# Side-chain changes in a minibinder against a NO VEIN domain protein

The target is the Protein NO VEIN C-terminal domain-containing protein from Morganellaceae.

Target sequence: MNNIKKKGYHREHIYPNESFVQESIEKHFISKGFDIENKPNVDLSCVHPESRESWMIEAKGQSKSIGVDFKTAIGQIIFRMDNDDYKYGIAVPNTKQYLAQINKVPDLVIERLRLVFFVVSEDGSVSTLN

Starting binder sequence: DDDIQEKVFEKQLGDRILVAILNKRPKKGYFRVLVYIEKDGKVLESYIIRIPDPKFNEELSAFLESLQ

Structure prediction before any mutation:
Amino acid sequence: MNNIKKKGYHREHIYPNESFVQESIEKHFISKGFDIENKPNVDLSCVHPESRESWMIEAKGQSKSIGVDFKTAIGQIIFRMDNDDYKYGIAVPNTKQYLAQINKVPDLVIERLRLVFFVVSEDGSVSTLN
Amino acid sequence: DDDIQEKVFEKQLGDRILVAILNKRPKKGYFRVLVYIEKDGKVLESYIIRIPDPKFNEELSAFLESLQ
């Protein structure tokens, strides 16, 4: 079981594909003690069972239309912002194109939405970039 | 869009490049700076810091030195 590899599985989790970003952000939160919630229409929803800290996160991979994808992720997360107890984030690959997009977001927007940006590196590590 | 971001630092550190990009968008009391380290076109590390003055800033200089 643990040594069995499927061809399709390897291709789905190749940096900087969206599935790699999704897996990395999930592992990041699990490693911090969060439980994954099964919620439709959001890429990651999780809650810490002791502190009750809760997150909803949209993930995007590298594509040909980074600017469109980034704005789409913002629109997607905004439509999830119906619960004051949740924190909201967007996870993207740590690439120059996405870094430039994050750097363009006005601080006023980040502050008012309390939006957190996560960047995922090729080794799977996750950091915040706000 | 392009005129709100300006590269204000770039230094080759062996096989890596340290870069700082200033966000010139007006903000009360500070400016954002994107800092990243790259190797072979790939970003290894990235940071955002905030500085009070884009012309000269000891905090930015100290931060950049800490990465070298």

All structures here are predicted, and every shift in binding is computed from them rather than measured.

Step 1. The binder's Tyr36, which lies in strand 3 against the target's Lys96 and Leu99, is changed to Leu. Where this change is made, predicted affinity falls steeply, and the starting design remains the baseline. The variant cannot be placed reliably on the target. Leucine is hydrophobic but shorter and branched, so the site may need the reach or flat face of the ring.

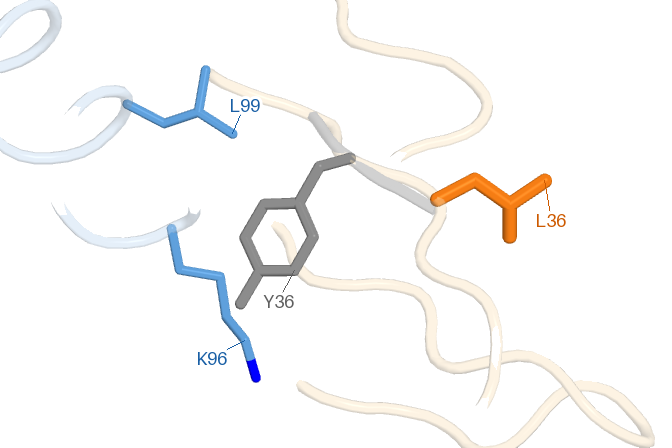
Tyr36 to Leu overlaid on the earlier pose, with the old side chain gray, the new one orange, and the target's Lys96 and Leu99 blue. The close-ups each come from a single predicted structure, whose polar contacts are dashed; the discussion ignores those that don't recur across predictions.

Step 2. Arg32 to Leu alters a strand 3 residue of the binder that forms a salt bridge with the target's Asp107, rests against Asn103 and hydrogen-bonds to the backbone of Ile102 and Val105. The variant's modelled grip loosens greatly, and the change is dropped. No dependable binding arrangement emerges, probably because leucine supplies neither the charge nor the hydrogen-bond donors.

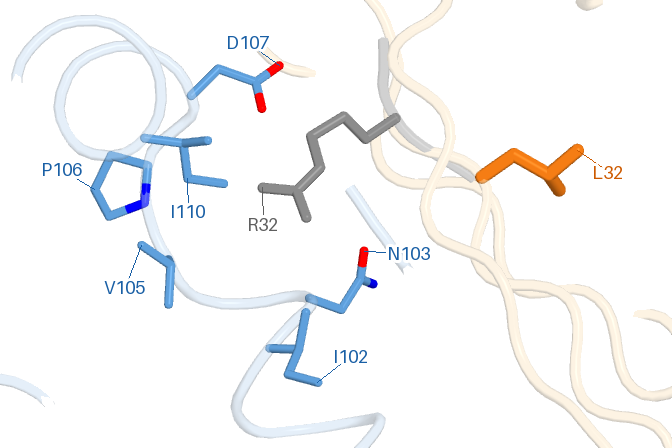
Arg32 to Leu overlaid on the earlier pose, near the target's Ile102, Val105 and Asp107.

Step 3. Tyr36 to Gln replaces the binder ring that covers the target's Lys96 and Leu99 with a polar amide. As for this change, the design is predicted to bind far worse, so the baseline stands. Its position on the target is again uncertain. Since neither leucine nor glutamine substitutes, the aromatic ring itself seems important.

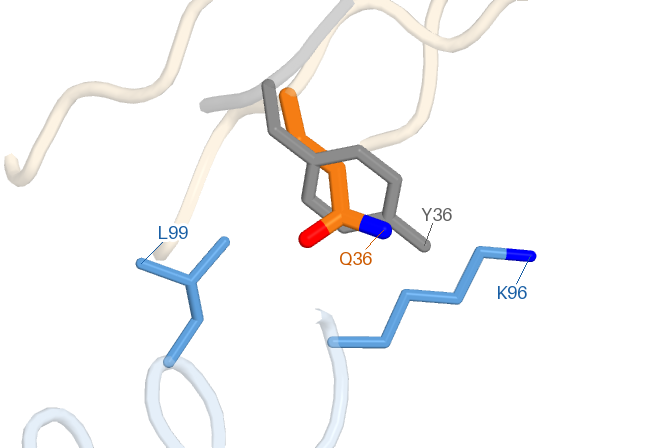
Tyr36 to Gln beside the target's Lys96 and Leu99.

Step 4. Arg32 to Val and Glu38 to Gln are made together in the binder's strand 3, where the old residues form salt bridges with the target's Asp107 and Lys96, respectively. Versus the baseline, this variant is expected to be much the weaker binder and is set aside. It yields no trustworthy complex. Step 2 suggests that losing Arg32 could suffice, although the paired changes cannot be separated here.

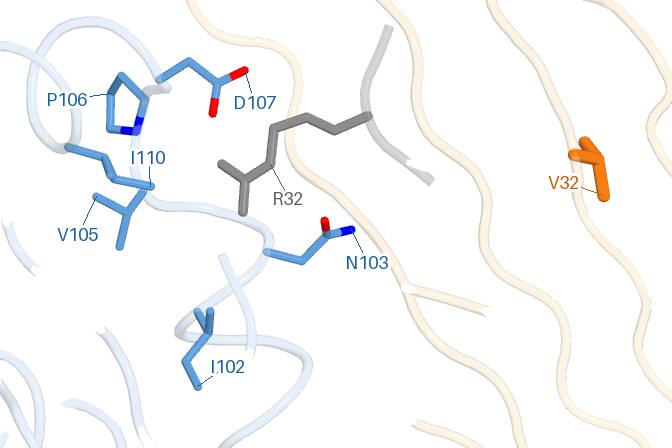
Arg32 to Val overlaid on the earlier pose, near the target's Asn103, Val105 and Asp107.

Step 5. Arg32 to Lys is combined with Gly41 to Asp in a binder loop. The arginine pairs with the target's Asp107, while the glycine only grazes its Lys96. Computed affinity is higher, and this variant becomes the baseline. Lys32 keeps the salt bridge and hydrogen-bonds to the target backbone at Asn103 and Val105. Asp41 pairs with the target's Lys96, and the binder's Ile48 gains contact with Asn103. Both new side chains complement the charge opposite them, so either could be responsible.

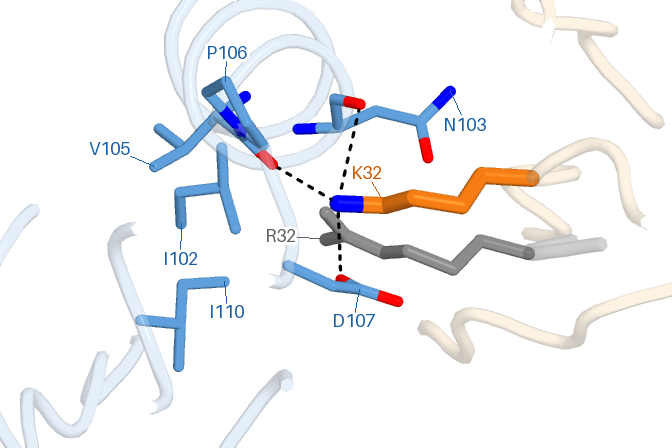
Arg32 to Lys among the target's Asn103, Val105 and Asp107.

Step 6. Asp1 to Gln neutralizes the binder's first side chain, which touches the target's Lys104 and pairs with its charge. Where this change is made, predicted affinity is essentially preserved, and the baseline is retained. Gln1 has no lasting contact, and the binder's Asp41 loses its salt bridge to the target's Lys96. These ion pairs may contribute little, as is common when water competes for them.

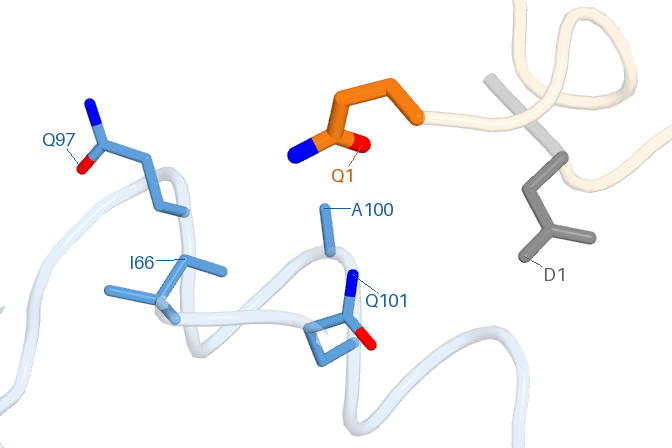
Asp1 to Gln, with the old binder overlaid on the new pose, near the target's Gln97, Ala100 and Gln101.

Step 7. Asp2 to Glu lengthens the next loop residue of the binder, also salt-bridged to the target's Lys104. The modelled grip neither tightens nor loosens appreciably, so Asp2 stays. Glu2 finds no steady partner, again suggesting that charge pairing at this end of the chain is dispensable.

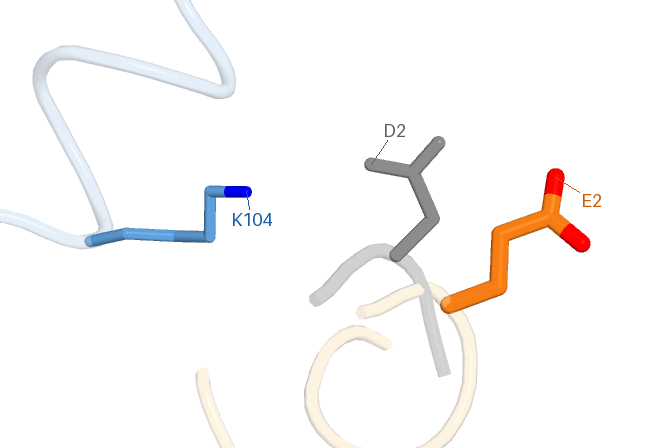
Asp2 to Glu near the target's Lys104.

Step 8. Lys27 to Tyr changes a binder loop residue that has no stable target contact in the baseline. As for this variant, it is predicted to bind better and is carried forward. Tyr27 lies against the target's helical Asp107, Leu108 and Glu111 and hydrogen-bonds to Glu111. A ring tipped with a hydroxyl plausibly suits this partly nonpolar, partly acidic patch. Elsewhere, the binder's Lys28 gains a salt bridge to Glu111 and its Ile21 a backbone hydrogen bond to the target's Asn103, while its Asp1 and Tyr30 lose interactions.

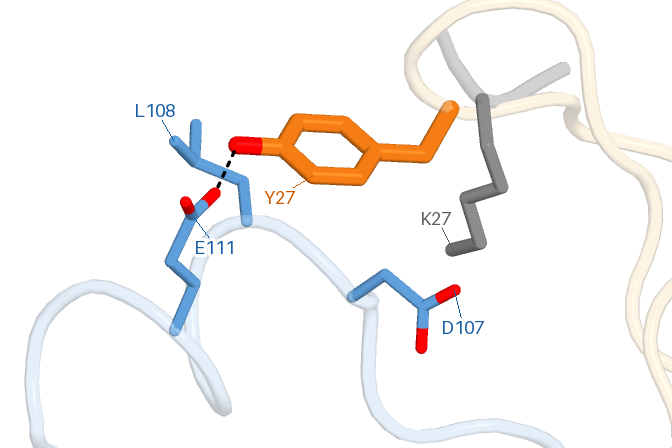
Lys27 to Tyr, with the old binder overlaid on the new pose, beside the target's Asp107, Leu108 and Glu111.

Step 9. Leu22 to Met falls in the binder's strand 2, where leucine only brushes the target's Asn103. Versus the baseline, the variant is expected to be about an equally good binder and is not adopted. Methionine makes the same marginal contact, so the exchange probably leaves the interface little altered.

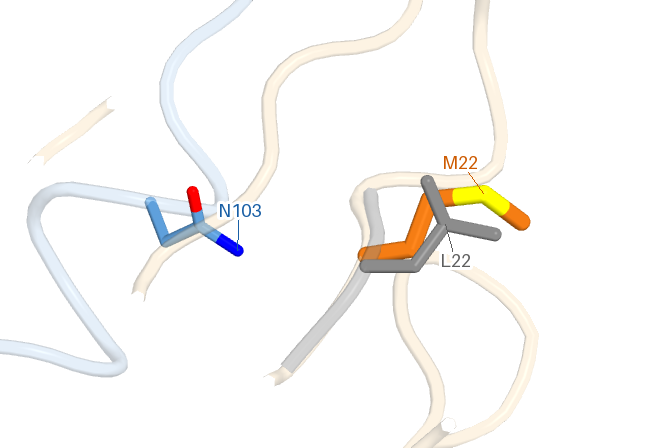
Leu22 to Met near the target's Asn103.

Step 10. Lys28 to Tyr replaces the binder loop residue that pairs with the target's Glu111. Computed affinity is far lower, and Lys28 is kept. Tyr28 makes no persistent contact. The binder's Tyr27 leaves the target's Asp107 and Leu108 for Pro106, and its Ile21 loses the backbone bond to Asn103, although its Tyr30 regains Asp107. The lysine may therefore both complement an acidic surface and hold the loop in position.

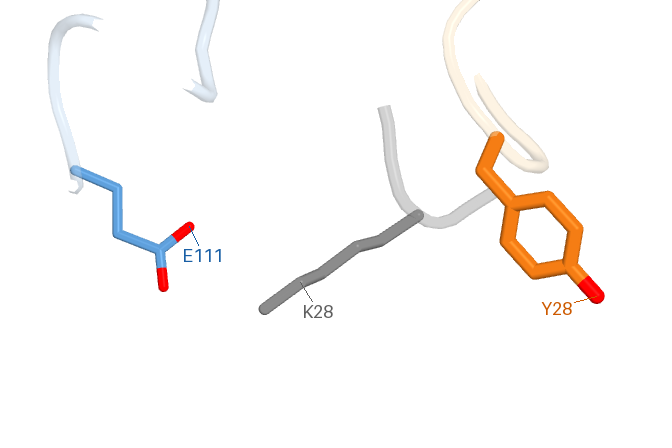
Lys28 to Tyr near the target's Glu111.

Step 11. Asp53 to Ile alters a binder loop position with no regular target contact. Where this change is made, predicted affinity climbs, giving a new baseline. Ile53 does not engage the target either, though the binder's Asp1 recovers its salt bridge with the target's Lys104. The contacts do not readily explain the gain.

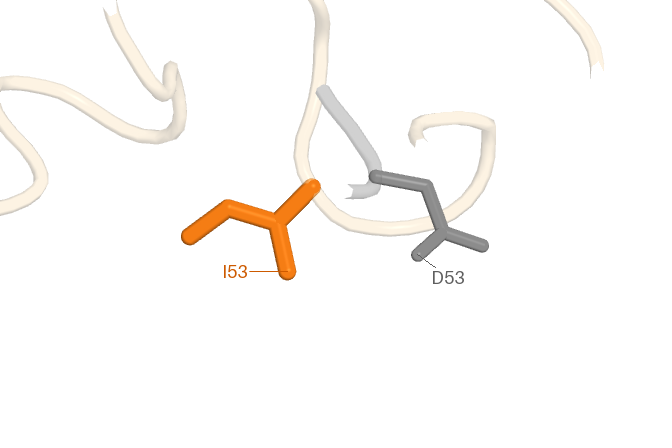
Asp53 to Ile, with no target residue close enough to be drawn.

Step 12. Val43 to Trp enlarges a residue in the binder's strand 4 that nestles against the target's Asn94, Thr95, Lys96 and Leu99. The variant's modelled grip loosens, and valine is retained. Tryptophan meets the same residues, so its bulk brings no new partner and may fit this surface less comfortably.

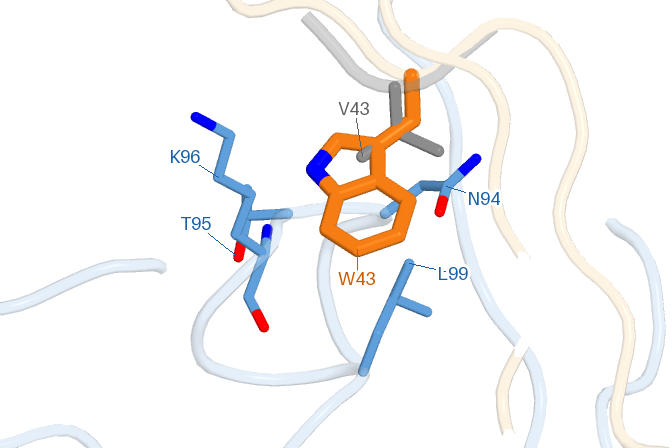
Val43 to Trp against the target's Asn94, Thr95, Lys96 and Leu99.

Step 13. Gln5 to Glu changes a strand 1 residue of the binder that hydrogen-bonds to the target's Asn103 and Ala100 backbone and leans on Lys104. As for this change, the design ends up binding worse in the prediction, so Gln5 stays. Glu5 keeps Asn103 and Lys104 but loses Ala100, probably because a carboxylate cannot donate a hydrogen bond to a backbone carbonyl. The binder also loses its Asp1 salt bridge and the packing of Tyr27 against the target's Glu111.

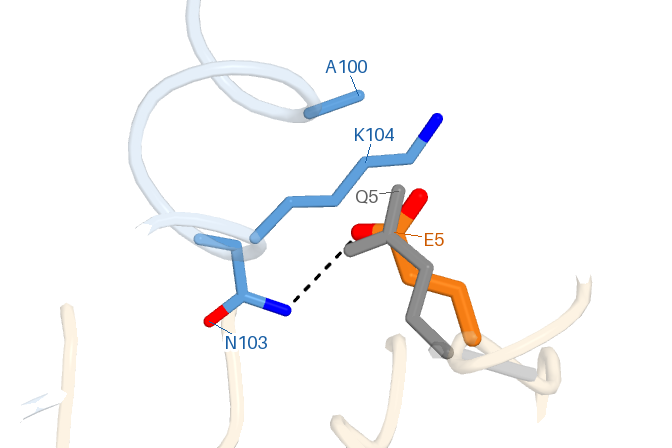
Gln5 to Glu beside the target's Ala100, Asn103 and Lys104.

Step 14. Glu38 to Asp shortens an acid in the binder's strand 3 that lies along the target's Lys96 and pairs with its charge. Versus the baseline, the variant is predicted to bind about equally well and is not taken up. Asp38 still touches Lys96 without forming the salt bridge, which suggests that this ion pair is not essential.

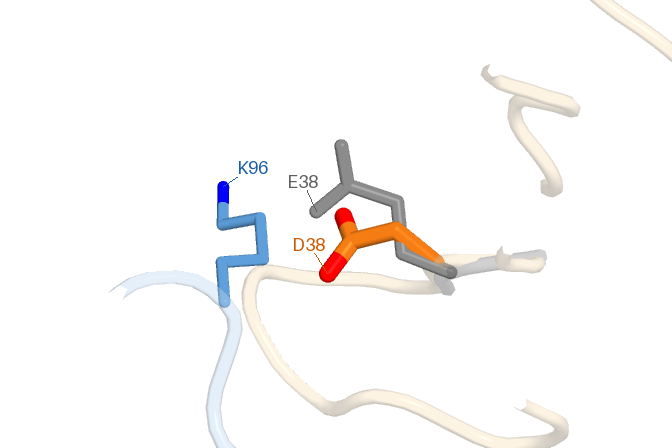
Glu38 to Asp beside the target's Lys96.

Step 15. Leu34 to Asn puts an amide in the binder's strand 3, where leucine sits against the target's Leu99 and Asn103. Computed affinity is much lower, and the baseline is unchanged. Asn34 retains Asn103 but loses Leu99, and the binder's Asp41 parts from the target's Lys96. The likely cost is the lost hydrophobic contact, which a polar group of similar size cannot replace.

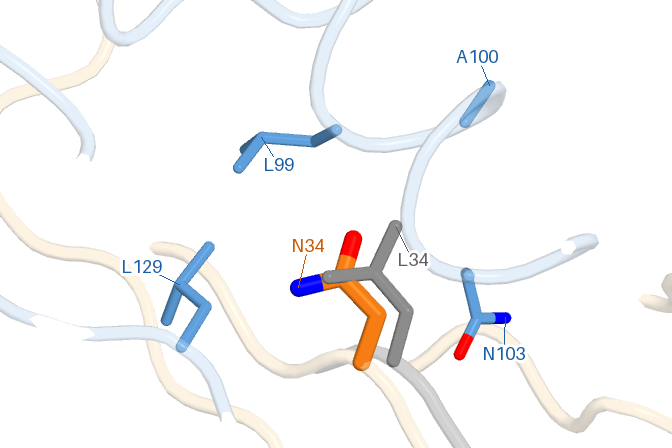
Leu34 to Asn near the target's Leu99, Ala100, Asn103 and Leu129.

Step 16. Asp41 to Gln removes the binder loop charge that pairs with the target's Lys96. Where this change is made, predicted affinity holds roughly level, and Asp41 remains in the baseline. Gln41 has no consistent contact. The salt bridge thus appears expendable, which hints that Lys32 mattered more in step 5, although that change is not tested alone.

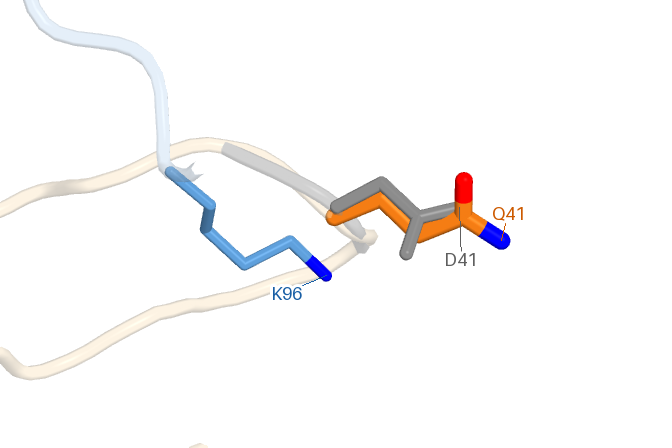
Asp41 to Gln near the target's Lys96.

Step 17. Lys32 to Val replaces the binder's strand 3 residue that touches the target's Asn103, hydrogen-bonds to the Val105 backbone and pairs with Asp107. The modelled grip loosens sharply, so lysine stays. Valine scarcely reaches Asn103 and Asp107, and a new contact between the binder's Arg25 and the target's Pro106 does not compensate. Together with steps 2, 4 and 5, this points to a need for a long, positively charged side chain.

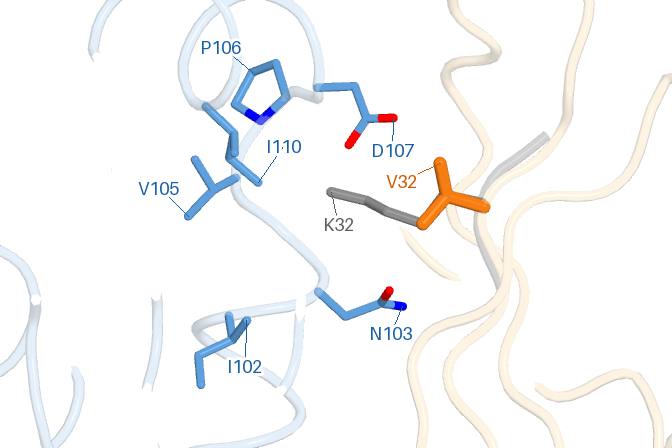
Lys32 to Val among the target's Asn103, Val105 and Asp107.

Step 18. Ile17 to Arg in the binder's strand 2 accompanies Phe56 to Tyr in its helix, and neither old residue has a settled target contact. As for this pair, the design is expected to bind about as well as before, and neither change is kept. Arg17 comes near the like charge of the target's Lys96, and the binder's Glu38 stops packing against that lysine. Tyr56 stays out of the interface. Any repulsion seems small or offset.

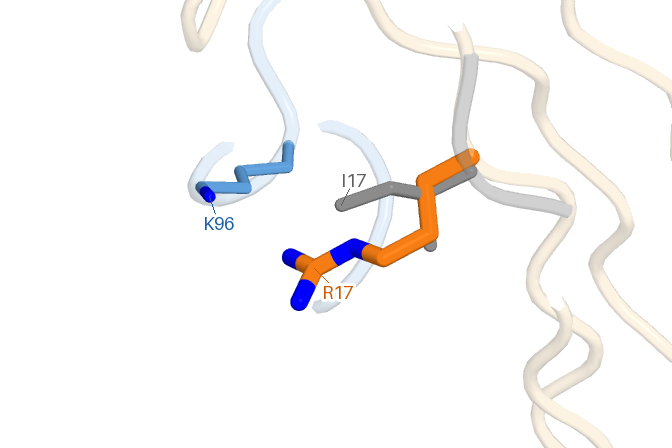
Ile17 to Arg near the target's Lys96.

Step 19. Tyr27 to Lys is combined with Val43 to Leu. The binder's loop tyrosine covers the target's Asp107, Leu108 and Glu111, while its strand 4 valine meets Asn94, Thr95, Lys96 and Leu99. Versus the baseline, this variant is predicted to be by far the weaker binder and is discarded. Lys27 holds no target residue, whereas Leu43 keeps the partners of valine. Among other shifts, the binder's Ile21 loses its backbone bond to the target's Asn103. Step 8 makes the loss of tyrosine a likely contributor, but a penalty from leucine cannot be excluded.

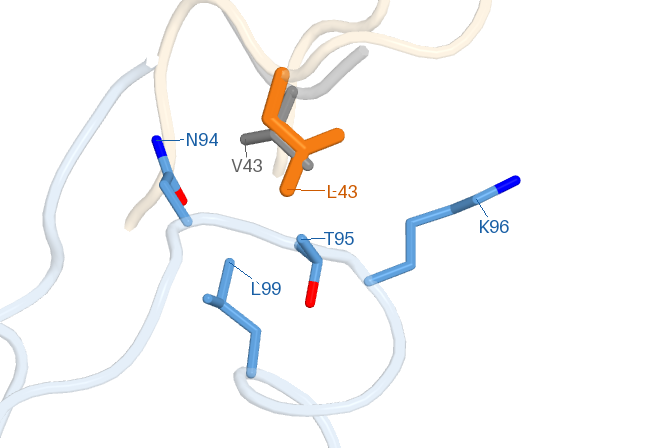
Val43 to Leu against the target's Asn94, Thr95, Lys96 and Leu99.

The best design overall is the baseline set in step 11, carrying Lys27 to Tyr, Arg32 to Lys, Gly41 to Asp and Asp53 to Ile. It is predicted to bind far better than the starting design, and its interface is modelled with confidence.

Final binder sequence: DDDIQEKVFEKQLGDRILVAILNKRPYKGYFKVLVYIEKDDKVLESYIIRIPIPKFNEELSAFLESLQ

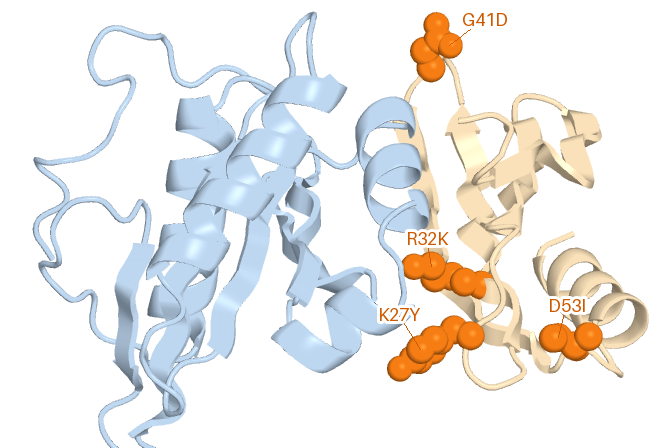
The final complex, with the target pale blue, the binder pale orange, and side chains that differ from the start as orange spheres.

The predictions favor a binder that covers the target's Leu99 with nonpolar side chains and meets its acidic Asp107 and Glu111 with positive charge. Around Leu99, that means an aromatic ring at binder position 36, a hydrophobic residue such as leucine at 34 and compact valine at 43. On the acidic side, it means a long cation at 32, lysine at 28 and tyrosine at 27, whose ring also reaches the target's Leu108. Binder position 5 is better served by an amide that can donate a hydrogen bond to the target backbone. Isoleucine is preferred to aspartate at 53 for reasons that remain unclear.

Individual salt bridges from binder positions 1, 2, 38 and 41 to the target's Lys104 and Lys96 appear to matter little. The predictions argue most strongly against removing the charge at binder position 28 or 32, giving up the ring at 36 or making 34 polar. They also disfavor losing the tyrosine at 27, placing tryptophan at 43 or putting an acid at 5.